The starting design was a nanobody of 122 residues, modelled against a putative transcription regulator from Loigolactobacillus. All structures and changes in binding described here were computed, not measured.

Target sequence: MDNYTLGNSVSLKLLNDKWAGIIIANLDETPSDFMNLREKVHGLSTLNLFNEVSKLNQFNLLDLTEDRRIALTNSGSSFKNILSELNRWGNQHANLKLVAEY

Starting nanobody: EVQLQASGGGLVQAGGSLRLSCAASGSIVRILYMAWYRQSPGKERELVAKSLLRRIEYADSVKGRFTISNDAAKNTVDLQMNSLKPEDTAVYYCNANVLYERGGPVEWKNVWGQGTQVTVSS

Predicted complex (target, then binder):
Amino acid sequence: MDNYTLGNSVSLKLLNDKWAGIIIANLDETPSDFMNLREKVHGLSTLNLFNEVSKLNQFNLLDLTEDRRIALTNSGSSFKNILSELNRWGNQHANLKLVAEY
Amino acid sequence: EVQLQASGGGLVQAGGSLRLSCAASGSIVRILYMAWYRQSPGKERELVAKSLLRRIEYADSVKGRFTISNDAAKNTVDLQMNSLKPEDTAVYYCNANVLYERGGPVEWKNVWGQGTQVTVSS
């Protein structure tokens, strides 16, 4: 396949960011505190978490309030479902041992 | 320490324009939002415009006349005020919520600048 649609190009940029998936998995449409998210996302500094949240906001996947609460948008919840389906497919169909070595 | 410096106020005739500028200084690492508020004598401080990441809010009374813009590289936020009315007469305050560093872990801080007077004569 020599070309991607515009939609595939955007989606692949998000999928290529491992922190995006982890952050989205730890959110829902109910606003939650930024520092609570920080505690759930190990290995990411406060600065780098803010950078990732800002990027996801730029993609319209989440909203961040002035009191630093974060909630998924409708687009963010839709993407979270896509990630969940990808995880289910991988667990059912992929050779996880080979992928872990890769 | 984080500080906000507001400037650009003054006296202008109705229908005129002014541009306010707010510069943030200190050990700022990131800015969550920058905003302009105003306070007229005998009234409570009210939001005029806020820039929070990709969202911009305006008070209904200034929509179409005022424009907020920011420059993350310079840590500044400006408020372009066009078609000024006597009702816009107030002390204008800038406000920011920032992530800053004091030689240890980064922390969030909400900071207010000193006000700048805007007076619109009829």

Residues are numbered sequentially along each chain, not by an antibody scheme.

The nanobody sat across helices and strands of the target, using all three binding loops. In CDR1, V29 lay against target L47, while R30 rested on target L47 and F50 and hydrogen-bonded to N51. Binder L32 touched target F50, L64, E66 and R68, and binder Y33 leaned on E66.

In CDR2, K50 formed a salt bridge with target E66. Binder L52 covered target T65 and E66, binder L53 met target N57 and L64, and binder R54 lay along target N57 and Q58, hydrogen-bonding to the N57 backbone. In CDR3, N97 hydrogen-bonded to target R68, L99 and V106 gathered around target T46, and W108 rested on target F34, F50 and R68.

## Mutant 1: positions 32, 53 and 97

As a result of swapping L to H at position 32, L to V at 53 and N to F at 97, much predicted affinity was lost. The mutant had no reliable pose, so its contacts are unknown. Histidine is more polar than the leucine that met target F50 and L64, valine has a shorter reach, and phenylalanine cannot make asparagine's hydrogen bond to target R68. Any of these could have mattered.

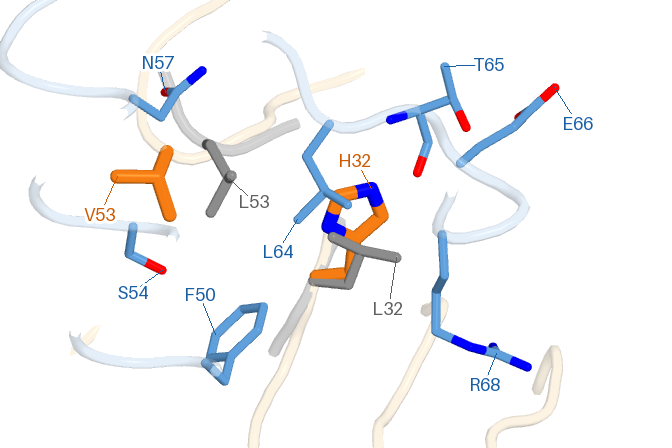
L to H at 32 and L to V at 53, laid onto the earlier pose near target F50, N57, L64 and R68, with old side chains gray, new ones orange and target residues blue. Only one of the repeated predictions is pictured each time, with dashes for its possible hydrogen bonds; only those that persist from model to model count as bonds in the text.

## Mutant 2: positions 33 and 53

With Y to N at position 33 and L to S at 53, the modelled complex seemed far more loosely bound than the starting design. Its arrangement was uncertain. Both swaps put in smaller, polar side chains, plausibly giving up the ring's cover of target E66 and the leucine's contact with target N57 and L64.

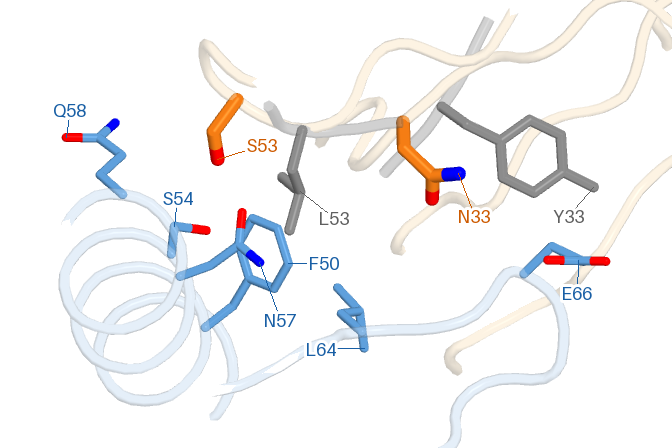
L to S at 53 and Y to N at 33, with target N57, L64 and E66.

## Mutant 3: positions 55 and 97

The binder was changed from R to K at position 55 and N to P at 97. What followed for predicted binding was severe impairment, with no dependable placement on the target. Binder R55 had only grazed target L64 and T65, and lysine kept its charge. Proline seems the likelier culprit, since it cannot replace the hydrogen bond to target R68 and constrains the backbone at the base of CDR3.

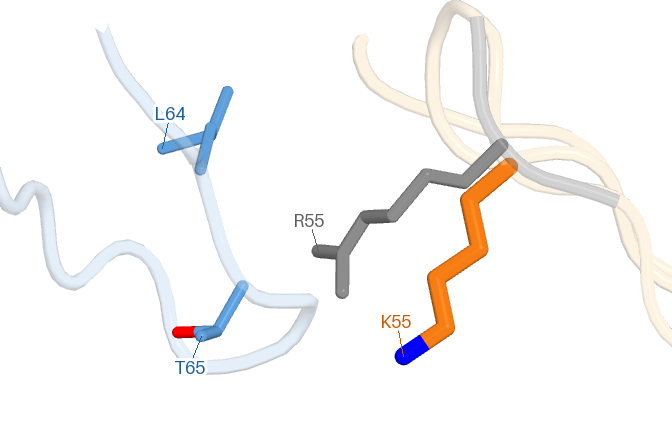
R to K at 55, beside target L64 and T65.

## Mutant 4: positions 30 and 32

The predicted outcome for R to S at position 30 and L to F at 32, against the running best, was a plain loss. No trustworthy pose emerged. Serine is probably too short to lie over target L47 and F50 and reach N51 as arginine had. Phenylalanine kept position 32 hydrophobic, and its own effect could not be separated out.

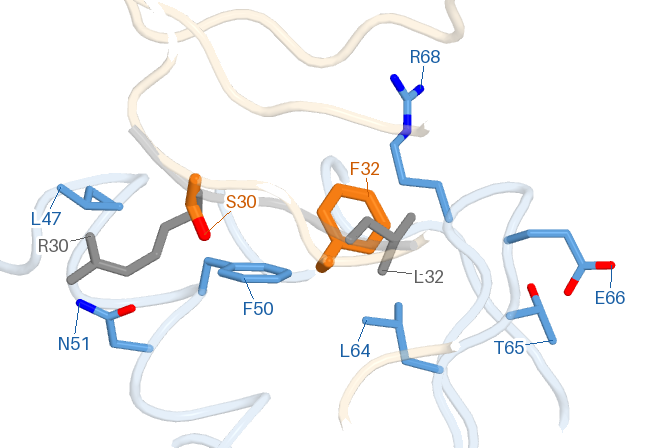
L to F at 32 and R to S at 30, near target L47, F50, N51 and L64.

## Mutant 5: positions 29 and 50

As a variant of the running best, the mutant with V to I at position 29 and K to H at 50 was predicted to be a far weaker binder. Its position on the target was unresolved. Isoleucine is a mild change beside target L47. Histidine, however, is shorter than lysine and mostly uncharged at neutral pH, so the salt bridge to target E66 was a likely casualty.

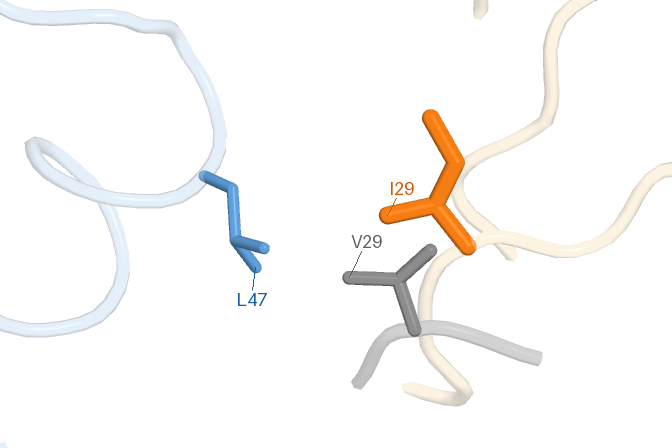
V to I at 29, next to target L47.

## Mutant 6: positions 30 and 33

Swapping R to M at position 30 and Y to D at 33 cost a great deal of predicted affinity. The complex could not be modelled with confidence. Methionine retains much of arginine's length but lacks the polar tip that bonded to target N51. Aspartate would put a negative charge where tyrosine had touched target E66, inviting repulsion.

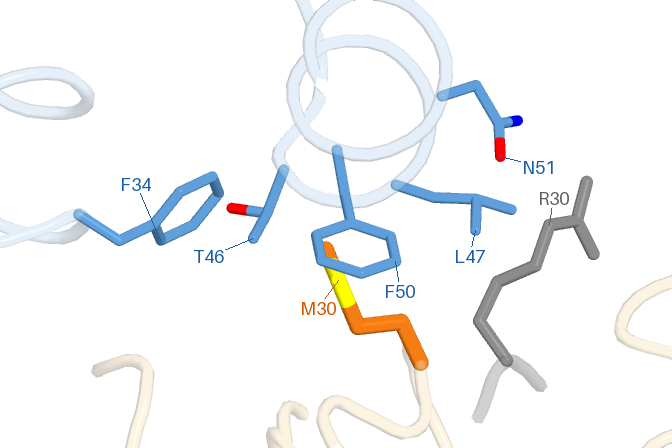
R to M at 30, near target L47, F50 and N51.

## Mutant 7: positions 52 and 53

With L to M at position 52 and L to H at 53, the predicted complex seemed much more loosely bound, and no clear pose was found. The leucines had spanned target N57 and the stretch from L64 to E66. Flexible methionine and a polar histidine ring may have fitted that surface less snugly.

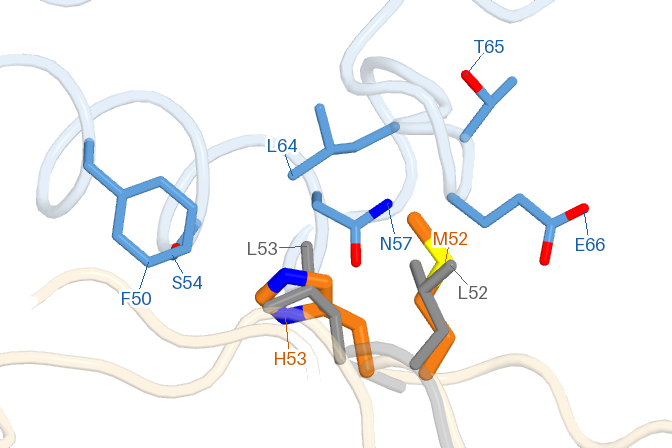
L to H at 53 and L to M at 52, with target N57, L64, T65 and E66.

## Mutant 8: positions 50, 52 and 53

CDR2 was changed from K to H at position 50 and from L to Q at both 52 and 53. Predicted binding was heavily impaired, and the pose was again uncertain. The swaps removed the lysine paired with target E66 and made two hydrophobic contact residues polar. Glutamine is costly to bury without hydrogen-bond partners, which may have added to the loss.

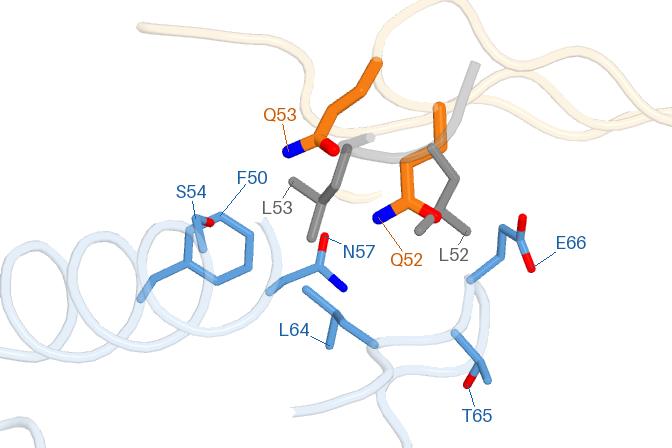
L to Q at 52 and 53, near target N57, L64, T65 and E66.

## Mutant 9: positions 29, 33 and 108

For V to S at position 29, Y to D at 33 and W to F at 108, the computed outcome was a large loss against the running best. There was no reliable structure to inspect. Serine offers little to target L47, aspartate again risked repelling target E66, and phenylalanine has less surface than tryptophan to spread over target F34, F50 and R68.

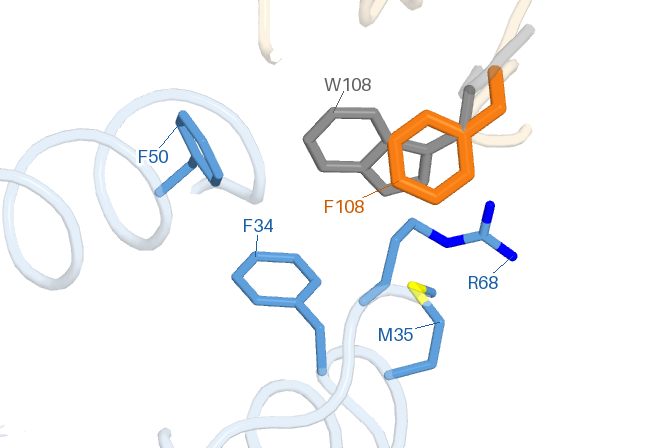
W to F at 108, with target F34, M35, F50 and R68.

## Mutant 10: positions 52 and 53

The variant with L to Y at position 52 and L to I at 53 was predicted to bind far more weakly than the running best. It settled into no convincing pose. Tyrosine adds bulk by target T65 and E66, while isoleucine branches closer to the backbone than leucine. Both remain largely hydrophobic, suggesting that shape mattered at one or both positions.

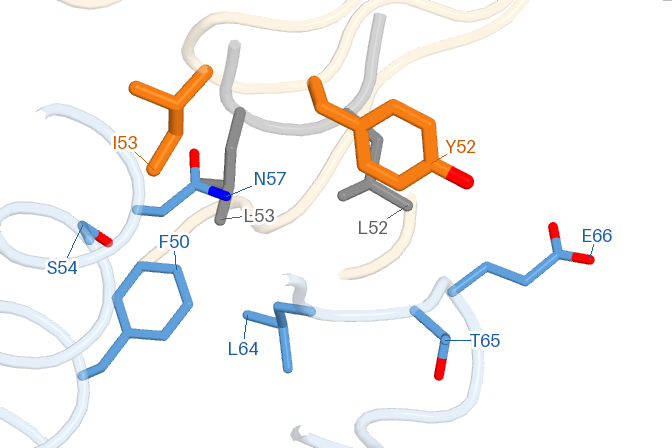
L to I at 53 and L to Y at 52, laid onto the earlier pose near target N57, L64, T65 and E66.

## Mutant 11: positions 28, 97 and 105

As a result of I to A at position 28, N to D at 97 and P to V at 105, predicted affinity was gained. Binder N97's hydrogen bond to target R68 became a salt bridge from D97. Aspartate keeps nearly the same shape while adding a charge complementary to arginine, making this the likeliest explanation. Positions 28 and 105 had no lasting target contact before or after, though indirect effects were possible. All three swaps were carried into the new running best.

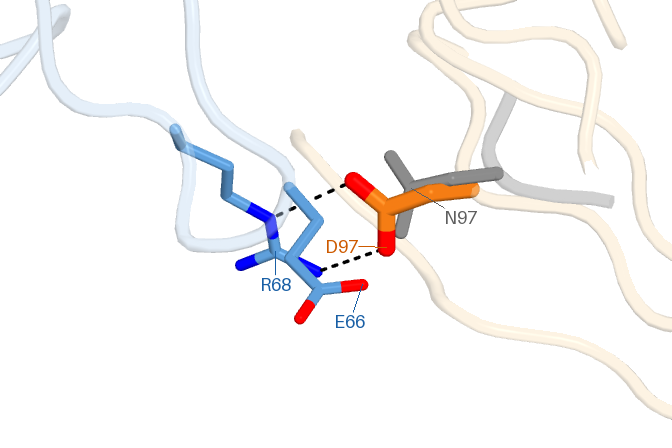
N to D at 97, with target E66 and R68.

## Mutant 12: positions 50 and 52

With K to R at position 50 and L to R at 52, the modelled complex seemed far more loosely bound than the running best. Its geometry could not be trusted. Arginine kept the charge at 50, but its broader tip may not have met target E66 as lysine did. At 52, a long charged chain replaced the leucine resting on target T65, and the neighboring positive charges may have repelled each other.

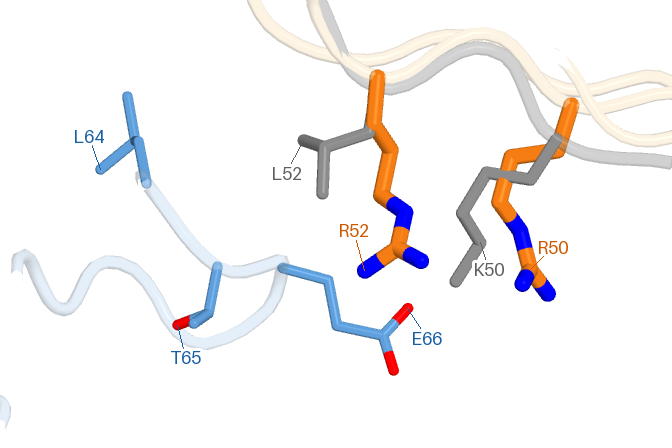
L to R at 52 and K to R at 50, near target L64, T65 and E66.

## Mutant 13: positions 100 and 101

CDR3 was changed from Y to E at position 100 and E to D at 101. What followed was a large enhancement of predicted binding. Neither old residue had held a steady target contact, and E100 made none either, but D101 now lay against target L47.

CDR2 contacts shifted too. Binder L52 gained contact with target L64, and the backbone of binder R54 hydrogen-bonded to target N57. Binder R55 traded a salt bridge it had in the running best, with target D63, for a hydrogen bond to the target's L64 backbone. An aspartate touching a leucine hardly explains so large a gain, so the nanobody may have seated itself better overall. Both swaps joined the running best.

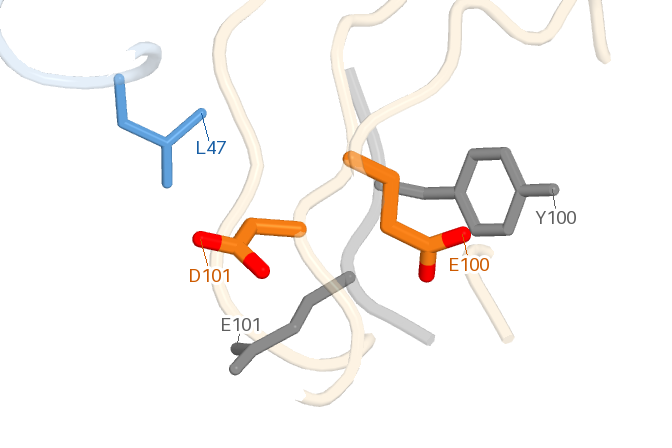
E to D at 101 and Y to E at 100, with target L47.

## Mutant 14: positions 30 and 54

The predicted outcome for R to K at position 30 and R to P at 54, compared with the running best, was roughly a wash. Binder K30 still lay on target L47, F50 and N51, but without the hydrogen bond to N51. Binder P54 touched target Q58, giving up arginine's packing and hydrogen bonds with target N57 and N60.

The backbone of binder L53 picked up a hydrogen bond to target N57, although L53 lost its packing there and both CDR2 leucines left target L64. The contacts do not fully explain why so little changed overall. Neither swap was kept.

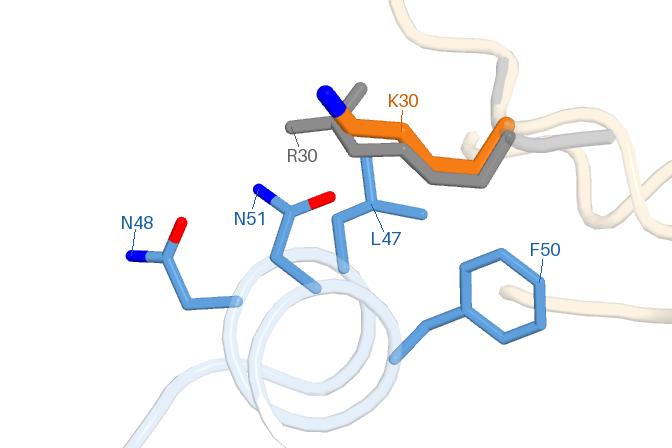
R to K at 30, near target L47, N48, F50 and N51.

## Mutant 15: positions 29 and 32

As a variant of the running best, the mutant with V to F at position 29 and L to W at 32 was a stronger predicted binder. Binder F29 only brushed target L47, as valine had. Binder W32 kept leucine's contacts with target F50, L64 and R68, left E66, and reached F34, R69 and I70. It also hydrogen-bonded to the target's T65 backbone.

Tryptophan's broad ring and NH donor plausibly suited this mix of hydrophobic side chains and accessible backbone, though the swap was not tested alone. Nearby, binder L53 gained target F50 and S54. Binder R30 lost its packing on target N51, binder L99 left target F50, and binder R54 lost its bond to the target's N57 backbone. Both swaps were carried forward.

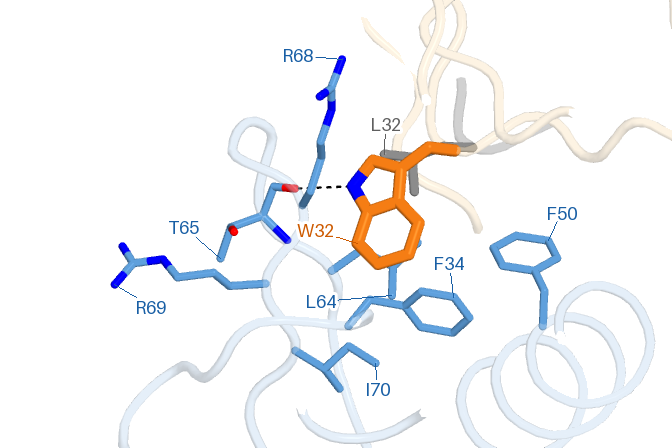
L to W at 32, among target F34, F50, L64, T65, R68, R69 and I70.

## Mutant 16: positions 33 and 108

As a result of Y to R at position 33 and W to D at 108, predicted affinity fell sharply. Both new residues formed salt bridges, R33 with target E66 and D108 with target R68. But tryptophan's packing on target F34 and R68 was gone. Binder W32 also lost target F34, R69 and its bond to the T65 backbone, while binder L99 regained target F50. The new charge pairs apparently could not repay the lost aromatic packing, and both swaps were dropped.

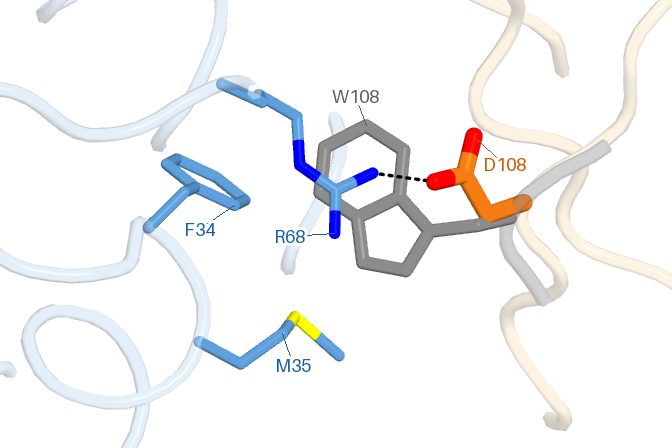
W to D at 108, with target F34, M35 and R68.

## The resulting design

The overall best was mutant 15, with a confidently modelled interface and far stronger predicted binding than the start. It carried I to A at 28, V to F at 29, L to W at 32, N to D at 97, Y to E at 100, E to D at 101 and P to V at 105.

Final nanobody: EVQLQASGGGLVQAGGSLRLSCAASGSAFRIWYMAWYRQSPGKERELVAKSLLRRIEYADSVKGRFTISNDAAKNTVDLQMNSLKPEDTAVYYCNADVLEDRGGVVEWKNVWGQGTQVTVSS

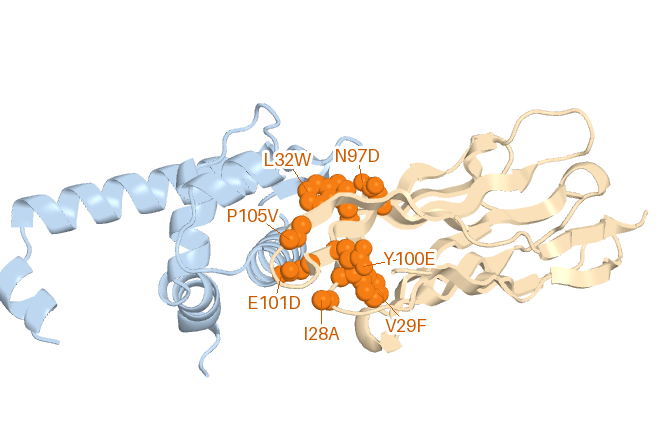
The whole final complex, with the target pale blue, the binder pale orange and side chains that differ from the start as orange spheres.

## What this target wants from a binder

Because swaps always came in groups, these preferences are inferences. The predictions favored tryptophans at binder positions 32 and 108, covering the patch around target F34, F50 and R68, with W32 also bonding to the T65 backbone. They favored complementary charges alongside: K50 for target E66 and D97 for target R68.

Binder Y33, L52 and L53 were best left in place over target E66, T65 and L64, since every mutant that replaced one fared far worse. Position 30 seemed to suit a long, positive side chain across target L47 and F50. In CDR3, the predictions favored E100 and D101 together, with binder L99 and V106 remaining against target T46. Binder position 54 appeared more tolerant.

The predictions argued against an acid at binder position 33, phenylalanine or proline at 97, and replacing K50 or the CDR2 leucines even with similar residues. They also argued against trading aromatic packing for extra salt bridges.